The target is a pyridoxamine 5'-phosphate oxidase N-terminal domain-containing protein from Mycobacteriaceae.

Target sequence: MASNVDFNRLAEKLLGYDYAYLITVDAENRPHPVPVMPTLDGKIVRIGALGGRRSRANLARSSEVTVMWPPPVPGGYTVIVDGTAEVSDAGELAAVAISATRAVLIWVATPESPGETPCYSDCVDLKLTAQEA

Starting binder sequence: MTKKELQKQAKRYFIKYIRQQFRKYQKQNGKLDKEIINAILQAHFAFRKYFPDMAFDDDDDDYDYDYLDDDMTLEEFKKNIKALAEEKKKKR

In silico complex, binder last:
């Protein structure tokens, strides 16, 4: 049974979240995370002002990115979005628009919210439907 | 160390640790492993507990750590962050 995830409801959920990590890939093909304050606009993750040189250089080389929002409190779901970034240069800052290709809500046990074997997590794979706007 | 220097050092420990964990992702077949996510979440919540008002800036991205190959355990990270927070409380 396919579960259609409403990105508007996901955007509403994310309003209570704090900063996320933008993960780009460096020249040695290693993940390079940087804290960011993104917003979700439909299927587009937006980062309005990205000034860090390393992340910007990575994006010029490879548009493949991941965004990870930790939950605001222990026991909540982590939101992970994979996508393709487009960068708009605004001088010293870049606006980044990430077209989501995959989204996952994942609960992972921590000492504050332990799971039980065999289930240490709960994964909800967000099904990306045909583009609506 | 001044209060500003303590805060900057705390950010650098945090970013170093987070980079370590995300780079294990590459080594484990390109998936964010649940154990890696667990470690990231524990570090994230520990950092927010001790430095809840910390802002991040371009320098946090640009900093080139000589110590990227020297792994820090989660326990070491938590100890370092707690120690910096305690020292910060003693400053004017």

All structures and binding outcomes here are computed, and none has been measured.

Trial 1. Would a binder with tyrosine in place of Leu32, tyrosine in place of Phe45 and glutamine in place of Asp58 outdo the starting design, our first template? Leu32 touches target Ile80, Phe45 touches target Pro71, Val73 and Pro74, and Asp58 hydrogen-bonds to target Gly52's backbone.

Prediction: No, an equivalent binder, so the template stays. Tyr32 hydrogen-bonds to target Asp82 and Tyr45 to the target backbone, while Gln58 loses the Gly52 bond. These changes may cancel.

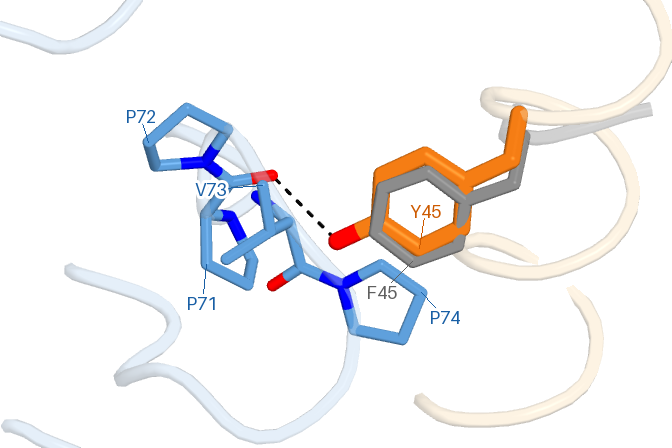
Tyrosine in place of Phe45 beside target Pro71 to Pro74, with the old side chain gray, the new one orange and target residues blue. The close-ups each come from a single predicted structure, whose polar contacts are dashed; the discussion ignores those that don't recur across predictions.

Trial 2. Gain, loss or wash: tyrosine in place of Arg19, tyrosine in place of Phe22 and glutamine in place of Arg48? Arg19 touches target Pro33, Phe22 rests on target Ile23, Pro33 and Met68, and Arg48 forms a salt bridge with target Asp18.

Prediction: A large loss, with no reliable binding arrangement. Glutamine cannot form that salt bridge, and a hydroxyl may suit Phe22's greasy surroundings poorly, but neither effect is isolated.

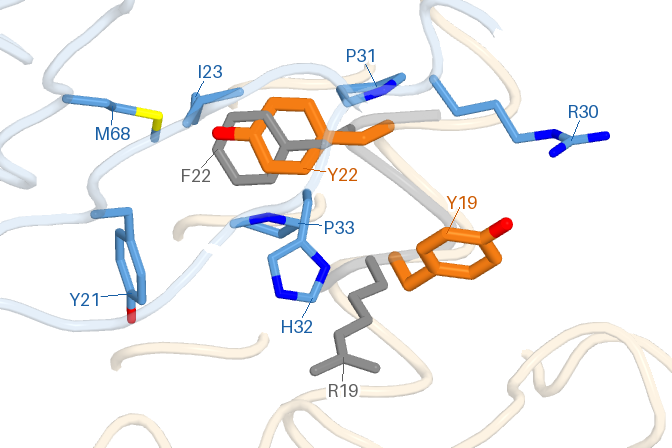
Tyrosines in place of Phe22 and Arg19, with target Ile23, Pro33 and Met68.

Trial 3. What would you expect from glutamate in place of Gln26, leucine in place of Phe47 and glutamate in place of Asp58? Gln26 and Asp58 hydrogen-bond to the target backbone at Asn29 and Gly52 respectively, while Phe47 grazes target Tyr19.

Prediction: Expect weaker binding, and the template stays. Both bonds disappear, and Leu47 makes no lasting contact. Glutamate lacks glutamine's amide hydrogen-bond donor, which may matter at position 26.

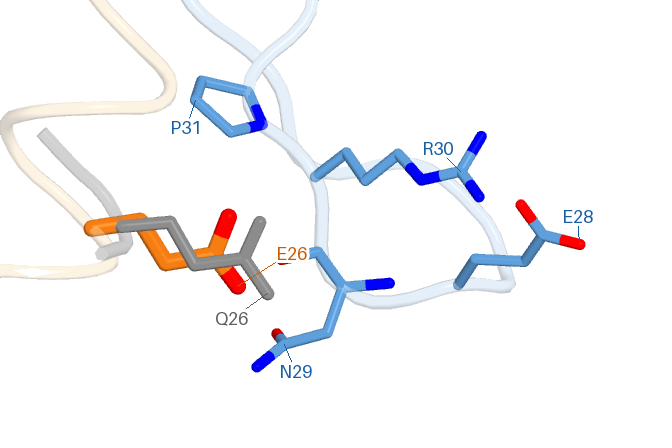
Glutamate in place of Gln26, with target Asn29, Arg30 and Pro31.

Trial 4. With tryptophan in place of Ile18, methionine in place of Arg19 and glutamine in place of Asp62, does the binder hold on differently? Ile18 touches target Tyr21 and Pro33, Arg19 shares Pro33, and Asp62 hydrogen-bonds to target Arg53's backbone.

Prediction: Yes, it loses much of its hold. Met19 keeps Pro33, but Gln62 lets go of the target. Trp18 reaches target Met68 as binder Phe22 loses it, suggesting that the bulky ring crowds its neighbor.

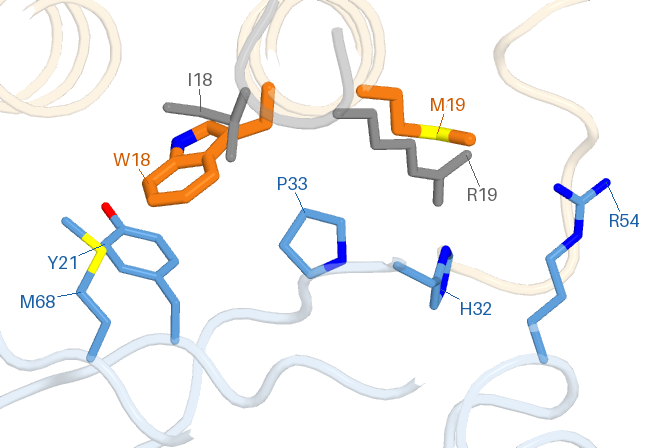
Tryptophan in place of Ile18 and methionine in place of Arg19, with target Tyr21, Pro33 and Met68.

Trial 5. Is leucine in place of Phe22 an upgrade or a downgrade? The ring lies against target Ile23, Pro33 and Met68.

Prediction: Neither, a sideways move that is not kept. Leu22 trades target Met68 for Pro31 and retains the others. This patch apparently accepts a hydrophobic side chain without a ring.

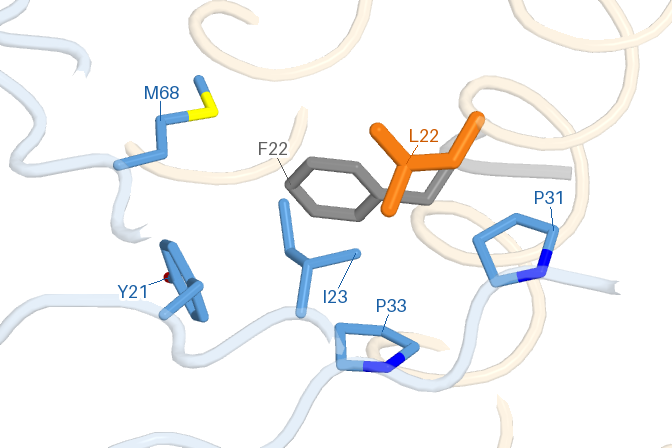
Leucine in place of Phe22, with target Ile23, Pro31, Pro33 and Met68.

Trial 6. Do isoleucine in place of His44, methionine in place of Phe45 and histidine in place of Asp58 improve binding, or are they a liability? His44 nestles against target Tyr19, Tyr21 and Pro70, hydrogen-bonding to Tyr21. Phe45 covers target Pro71, Val73 and Pro74, and Asp58 bonds to target Gly52.

Prediction: A serious liability, with no dependable placement on the target. Removing neighboring rings from the binder's second helix may undo its fit against the tyrosines and prolines.

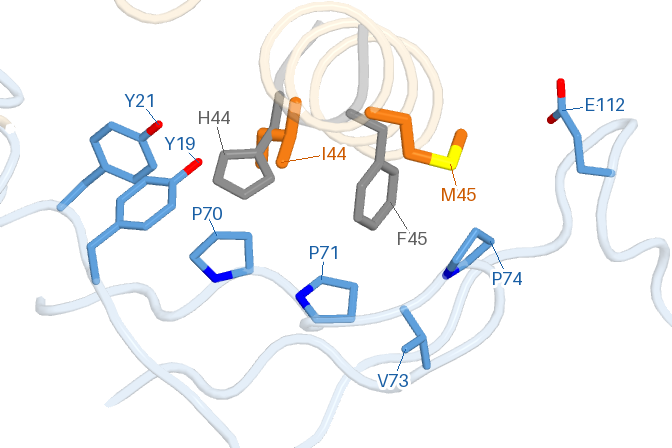
Isoleucine in place of His44 and methionine in place of Phe45, with target Tyr19, Tyr21, Pro70 and Pro74.

Trial 7. Would ordering leucine in place of Ile15 give a better binder? This first-helix residue touches target Pro35.

Prediction: Yes, a better binder, which becomes the template. Leu15 still touches Pro35, and binder Lys34 picks up target Ile106. The contacts explain little, though leucine's greater preference for helices may help.

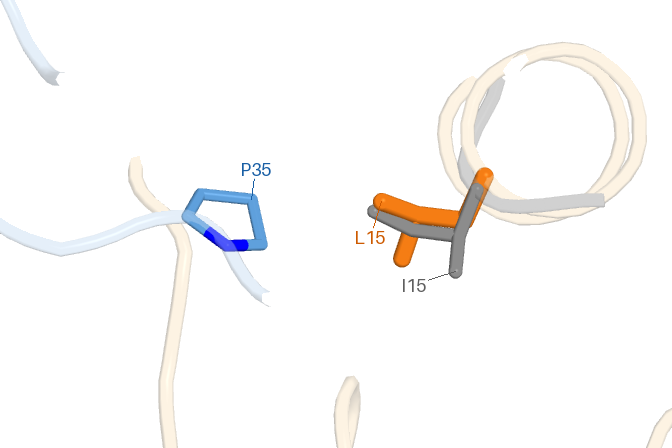
Leucine in place of Ile15, with target Pro35.

Trial 8. Quick check on valine in place of Lys34, valine in place of His44 and tyrosine in place of Phe45: gain, loss or wash? Lys34 touches target Ile106, His44 the target's Tyr19, Tyr21 and Pro70, and Phe45 the target's Pro71, Val73 and Pro74.

Prediction: Loss, so the template stays. Val34 moves to target Val108 and Ser121, Tyr45 to target Pro74 and Glu112, and Val44 keeps only Pro70. Since Tyr45 was tolerated in trial 1, the lost histidine is a likelier culprit.

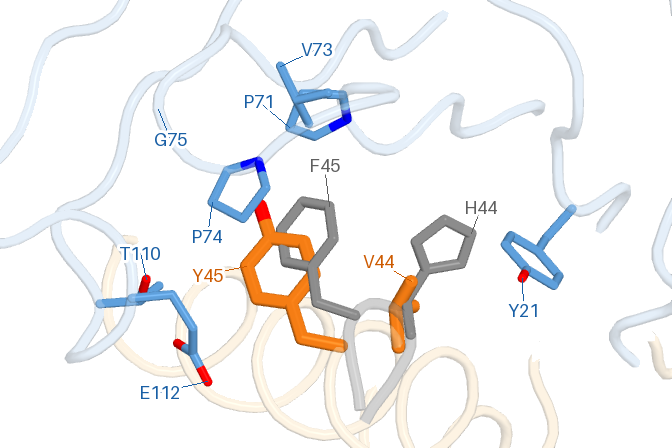
Tyrosine in place of Phe45 and valine in place of His44, with target Tyr21, Pro74 and Glu112.

Trial 9. What should follow from methionine in place of Arg19, phenylalanine in place of Leu41 and asparagine in place of His44? Arg19 touches target Pro33, Leu41 touches target Pro70 and Thr110, and His44 lies against target Tyr19, Tyr21 and Pro70.

Prediction: Expect far weaker binding, with no trustworthy complex. Enlarging one side chain and shrinking another around target Pro70 may spoil the fit.

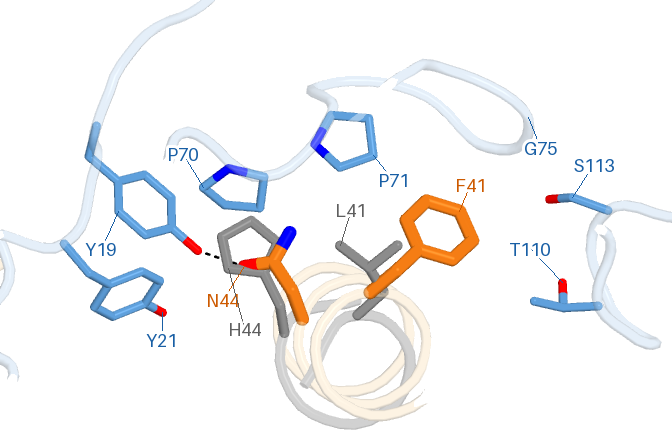
Phenylalanine in place of Leu41 and asparagine in place of His44, with target Tyr19, Tyr21, Pro70 and Thr110.

Trial 10. Does the hold change with isoleucine in place of Gln42, isoleucine in place of His44 and tryptophan in place of Asp64? Gln42 touches target Pro111, His44 bonds to target Tyr21, and Asp64 pairs with target Arg54.

Prediction: Yes, it weakens greatly, and no convincing arrangement emerges. The new side chains can supply neither the hydrogen bond nor the salt bridge, and either loss could contribute.

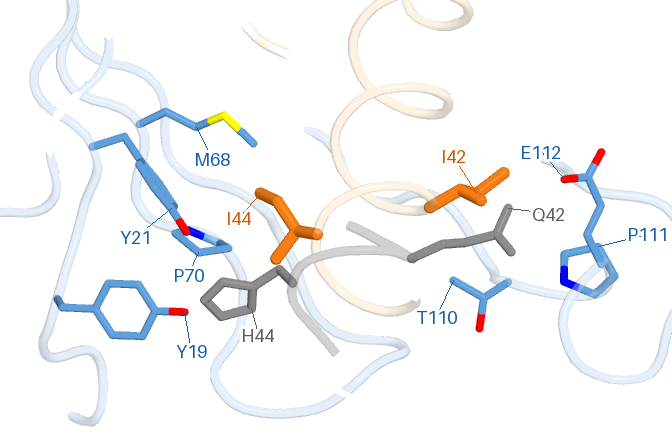
Isoleucines in place of His44 and Gln42, with target Tyr19, Tyr21, Pro70 and Pro111.

Trial 11. Is asparagine in place of His44, alone, an upgrade or a downgrade? The histidine touches target Tyr19, Tyr21 and Pro70 and hydrogen-bonds to Tyr21.

Prediction: A steep downgrade. Asn44 hydrogen-bonds to both tyrosines and still touches Pro70, but no longer packs against the tyrosines. Hydrogen bonding apparently cannot replace the fit of histidine's ring.

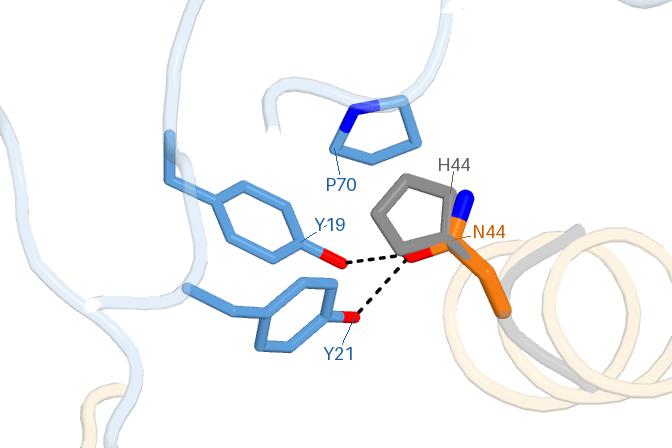
Asparagine in place of His44, with target Tyr19, Tyr21 and Pro70.

Trial 12. Does phenylalanine in place of Tyr25 help or hinder binding? The tyrosine only brushes target Pro31.

Prediction: Neither, it is neutral and is not kept. Phe25 has no lasting target contact, so the hydroxyl probably contributes little at this edge of the interface.

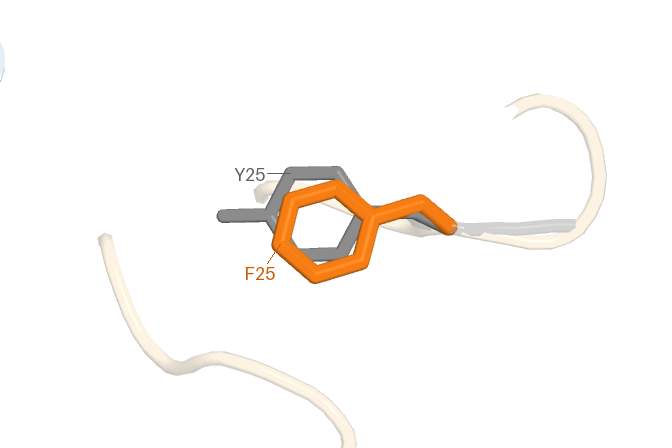
Phenylalanine in place of Tyr25, with no target residue near enough to draw.

Trial 13. Would leucine in place of Phe14, aspartate in place of Tyr63 and glutamate in place of Asp66 give a better binder? Phe14 rests on target Tyr21, Tyr63 grazes target Arg54, and Asp66 has no steady partner on the target.

Prediction: Yes, a better binder, and all three mutations enter the template. Leu14 keeps Tyr21, while Asp63 and Glu66 remain peripheral. The binder shifts, bringing its Lys11 onto target Pro35 and its Leu15 onto target Tyr21 and Pro33, as its Phe22 leaves those two. This reseating may explain the gain, but no single mutation can be credited.

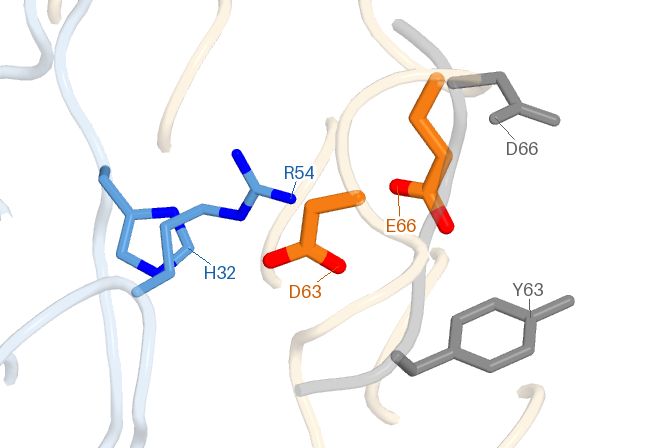
Glutamate in place of Asp66 and aspartate in place of Tyr63, with target His32 and Arg54.

Trial 14. On this template, is asparagine in place of His44 a gain, loss or wash? The histidine still contacts target Tyr19, Tyr21 and Pro70.

Prediction: A large loss. Asn44 again hydrogen-bonds to the tyrosines without packing against them, and binder Leu14 and Leu15 lose target Tyr21. The ring may help seat both helices.

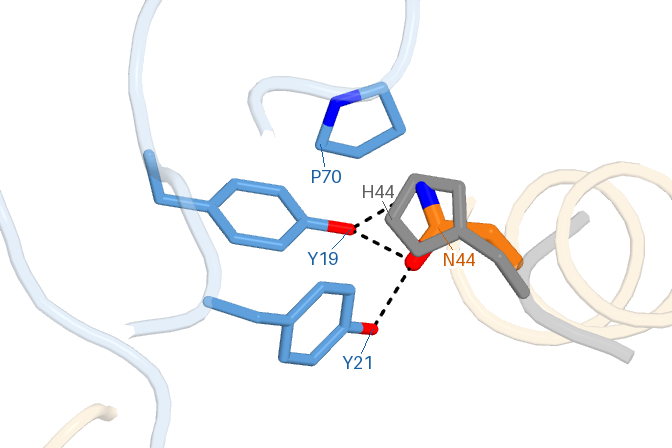
Asparagine in place of His44, beside target Tyr19, Tyr21 and Pro70.

Trial 15. What would you expect from glutamine in place of Arg19? The arginine now touches target Pro31 and Pro33 and hydrogen-bonds to Pro31's backbone.

Prediction: Expect roughly unchanged binding, and the template stays. Gln19 reproduces these contacts, suggesting that the positive charge is dispensable.

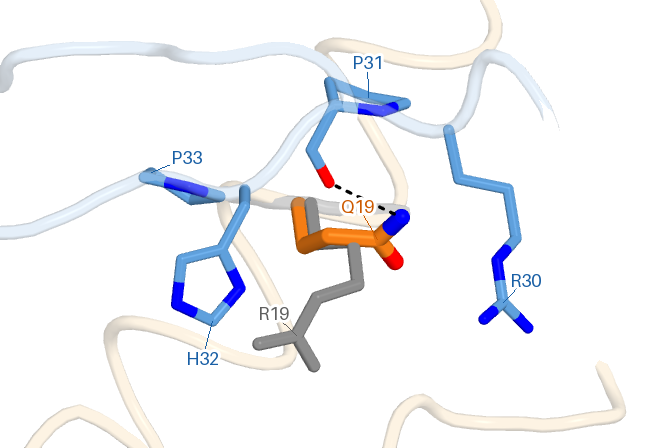
Glutamine in place of Arg19, with target Pro31 and Pro33.

Trial 16. With asparagine in place of Lys34, asparagine in place of His44 and lysine in place of Asp58, does the binder grip differently? Lys34 now lacks a steady contact, His44 lies against target Tyr19 and Tyr21, and Asp58 skims the target near Pro35 and Gly52.

Prediction: Yes, far more weakly. Asn34 bonds to target Ser121 and Lys58 touches target Leu93, but Asn44 again gives up the tyrosine packing. Trial 14 suggests that this mutation alone could account for the drop.

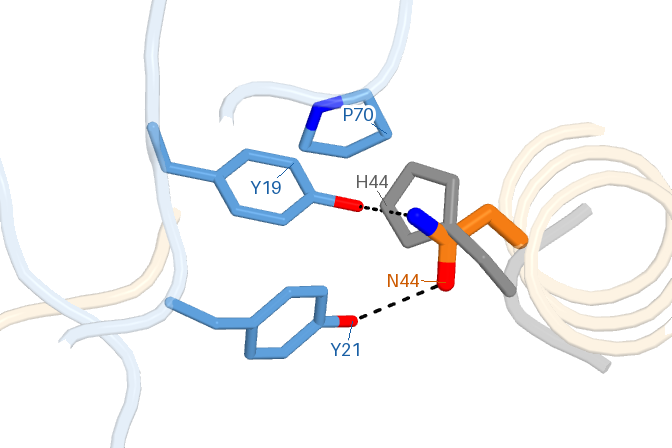
Asparagine in place of His44, near target Tyr19, Tyr21 and Pro70.

Trial 17. Upgrade or downgrade: methionine in place of Phe45, isoleucine in place of Ala55 and serine in place of Asp58? Phe45 covers target Pro71, Val73 and Pro74, while Ala55 and Asp58 graze target Pro35.

Prediction: A major downgrade. Met45 touches only target Pro72 and Val73, Ile55 has no lasting contact, Ser58 meets target Ala49, and binder Leu41 loses target Pro70. A flexible chain may cover this proline-rich loop less well than a flat ring.

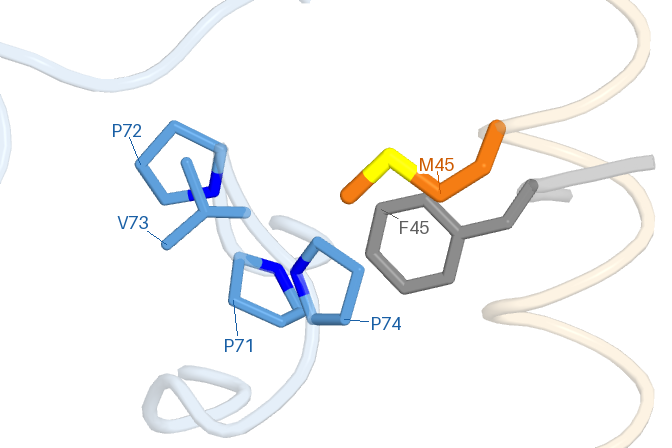
Methionine in place of Phe45, with target Pro71 to Pro74.

Trial 18. Are valine in place of Ile40, aspartate in place of Phe56 and tyrosine in place of Asp60 an improvement or a liability? Ile40 touches target Met68, Phe56 spans target Tyr19, Pro35, Val36 and Met37, and Asp60 brushes target Gly52 and Arg53.

Prediction: A severe liability. Val40 keeps Met68 and Tyr60 remains marginal, but Asp56 loses the whole patch. A charge on that largely nonpolar surface is the likeliest cause.

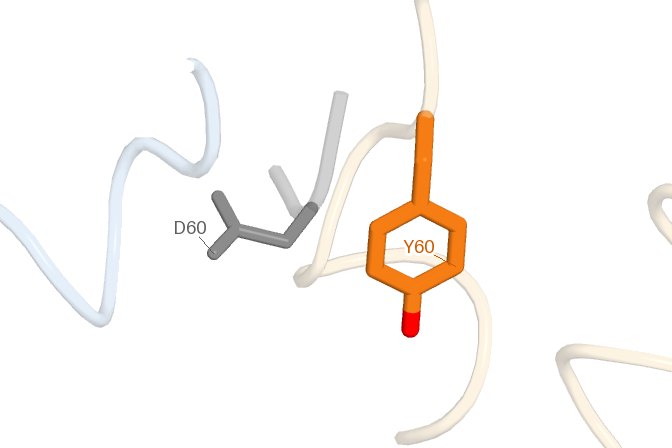
Tyrosine in place of Asp60, with the old binder laid onto the new pose and no target residue near enough to draw.

Trial 19. Would aspartate in place of Tyr25, histidine in place of Ile37 and tryptophan in place of Asp61 make a better binder? Tyr25 grazes target Asp82 and Arg102, Ile37 sits against target Ile80, Ile106 and Val108, and Asp61 forms a salt bridge with target Arg53.

Prediction: No, a much worse binder. Asp25 has no steady contact, His37 trades Ile80 for a hydrogen bond to target Thr78, and Trp61 abandons the salt bridge for target Pro35. Both the lost charge pair and a polar ring on a greasy patch may be costly.

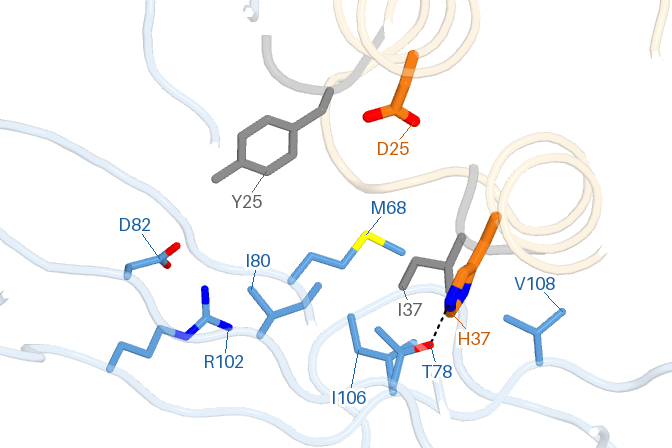
Histidine in place of Ile37 and aspartate in place of Tyr25, with target Thr78, Ile80, Asp82 and Ile106.

The best predicted binder is the template from trial 13, carrying leucines in place of Phe14 and Ile15, aspartate in place of Tyr63 and glutamate in place of Asp66.

Final sequence: MTKKELQKQAKRYLLKYIRQQFRKYQKQNGKLDKEIINAILQAHFAFRKYFPDMAFDDDDDDDDYEYLDDDMTLEEFKKNIKALAEEKKKKR

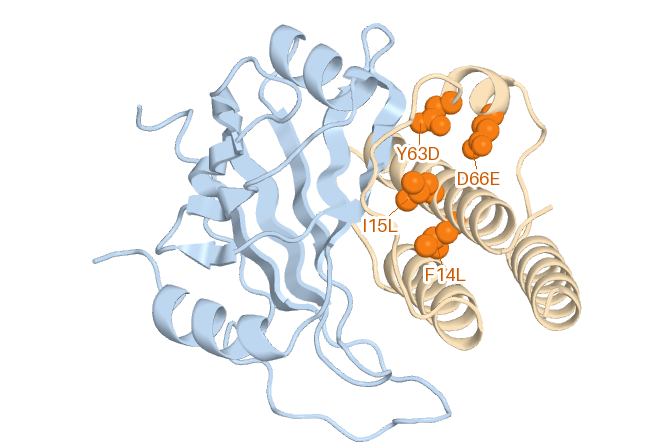
The final complex, with the target pale blue, the binder pale orange and side chains that differ from the start as orange spheres.

The predictions most clearly favor keeping binder His44 against target Tyr19, Tyr21 and Pro70, since every variant replacing it fares worse. On the first helix they favor leucine at 15 and, as part of a group, at 14, over the target surface formed by Tyr21, Pro33 and Pro35. Binder position 22 accepts phenylalanine or leucine, and position 19 arginine or glutamine.

Combined mutations give less certain support to an aromatic ring at binder position 45 against the target's proline-rich loop, Phe56 beside target Pro35 to Met37, and Ile37 on target Ile80, Ile106 and Val108. The same caution applies to the salt bridges from binder Arg48 to target Asp18 and from binder Asp61 to target Arg53. The predictions discourage trading ring packing for hydrogen bonds and, more tentatively, adding bulk at binder position 18 or placing polar side chains on the hydrophobic patches.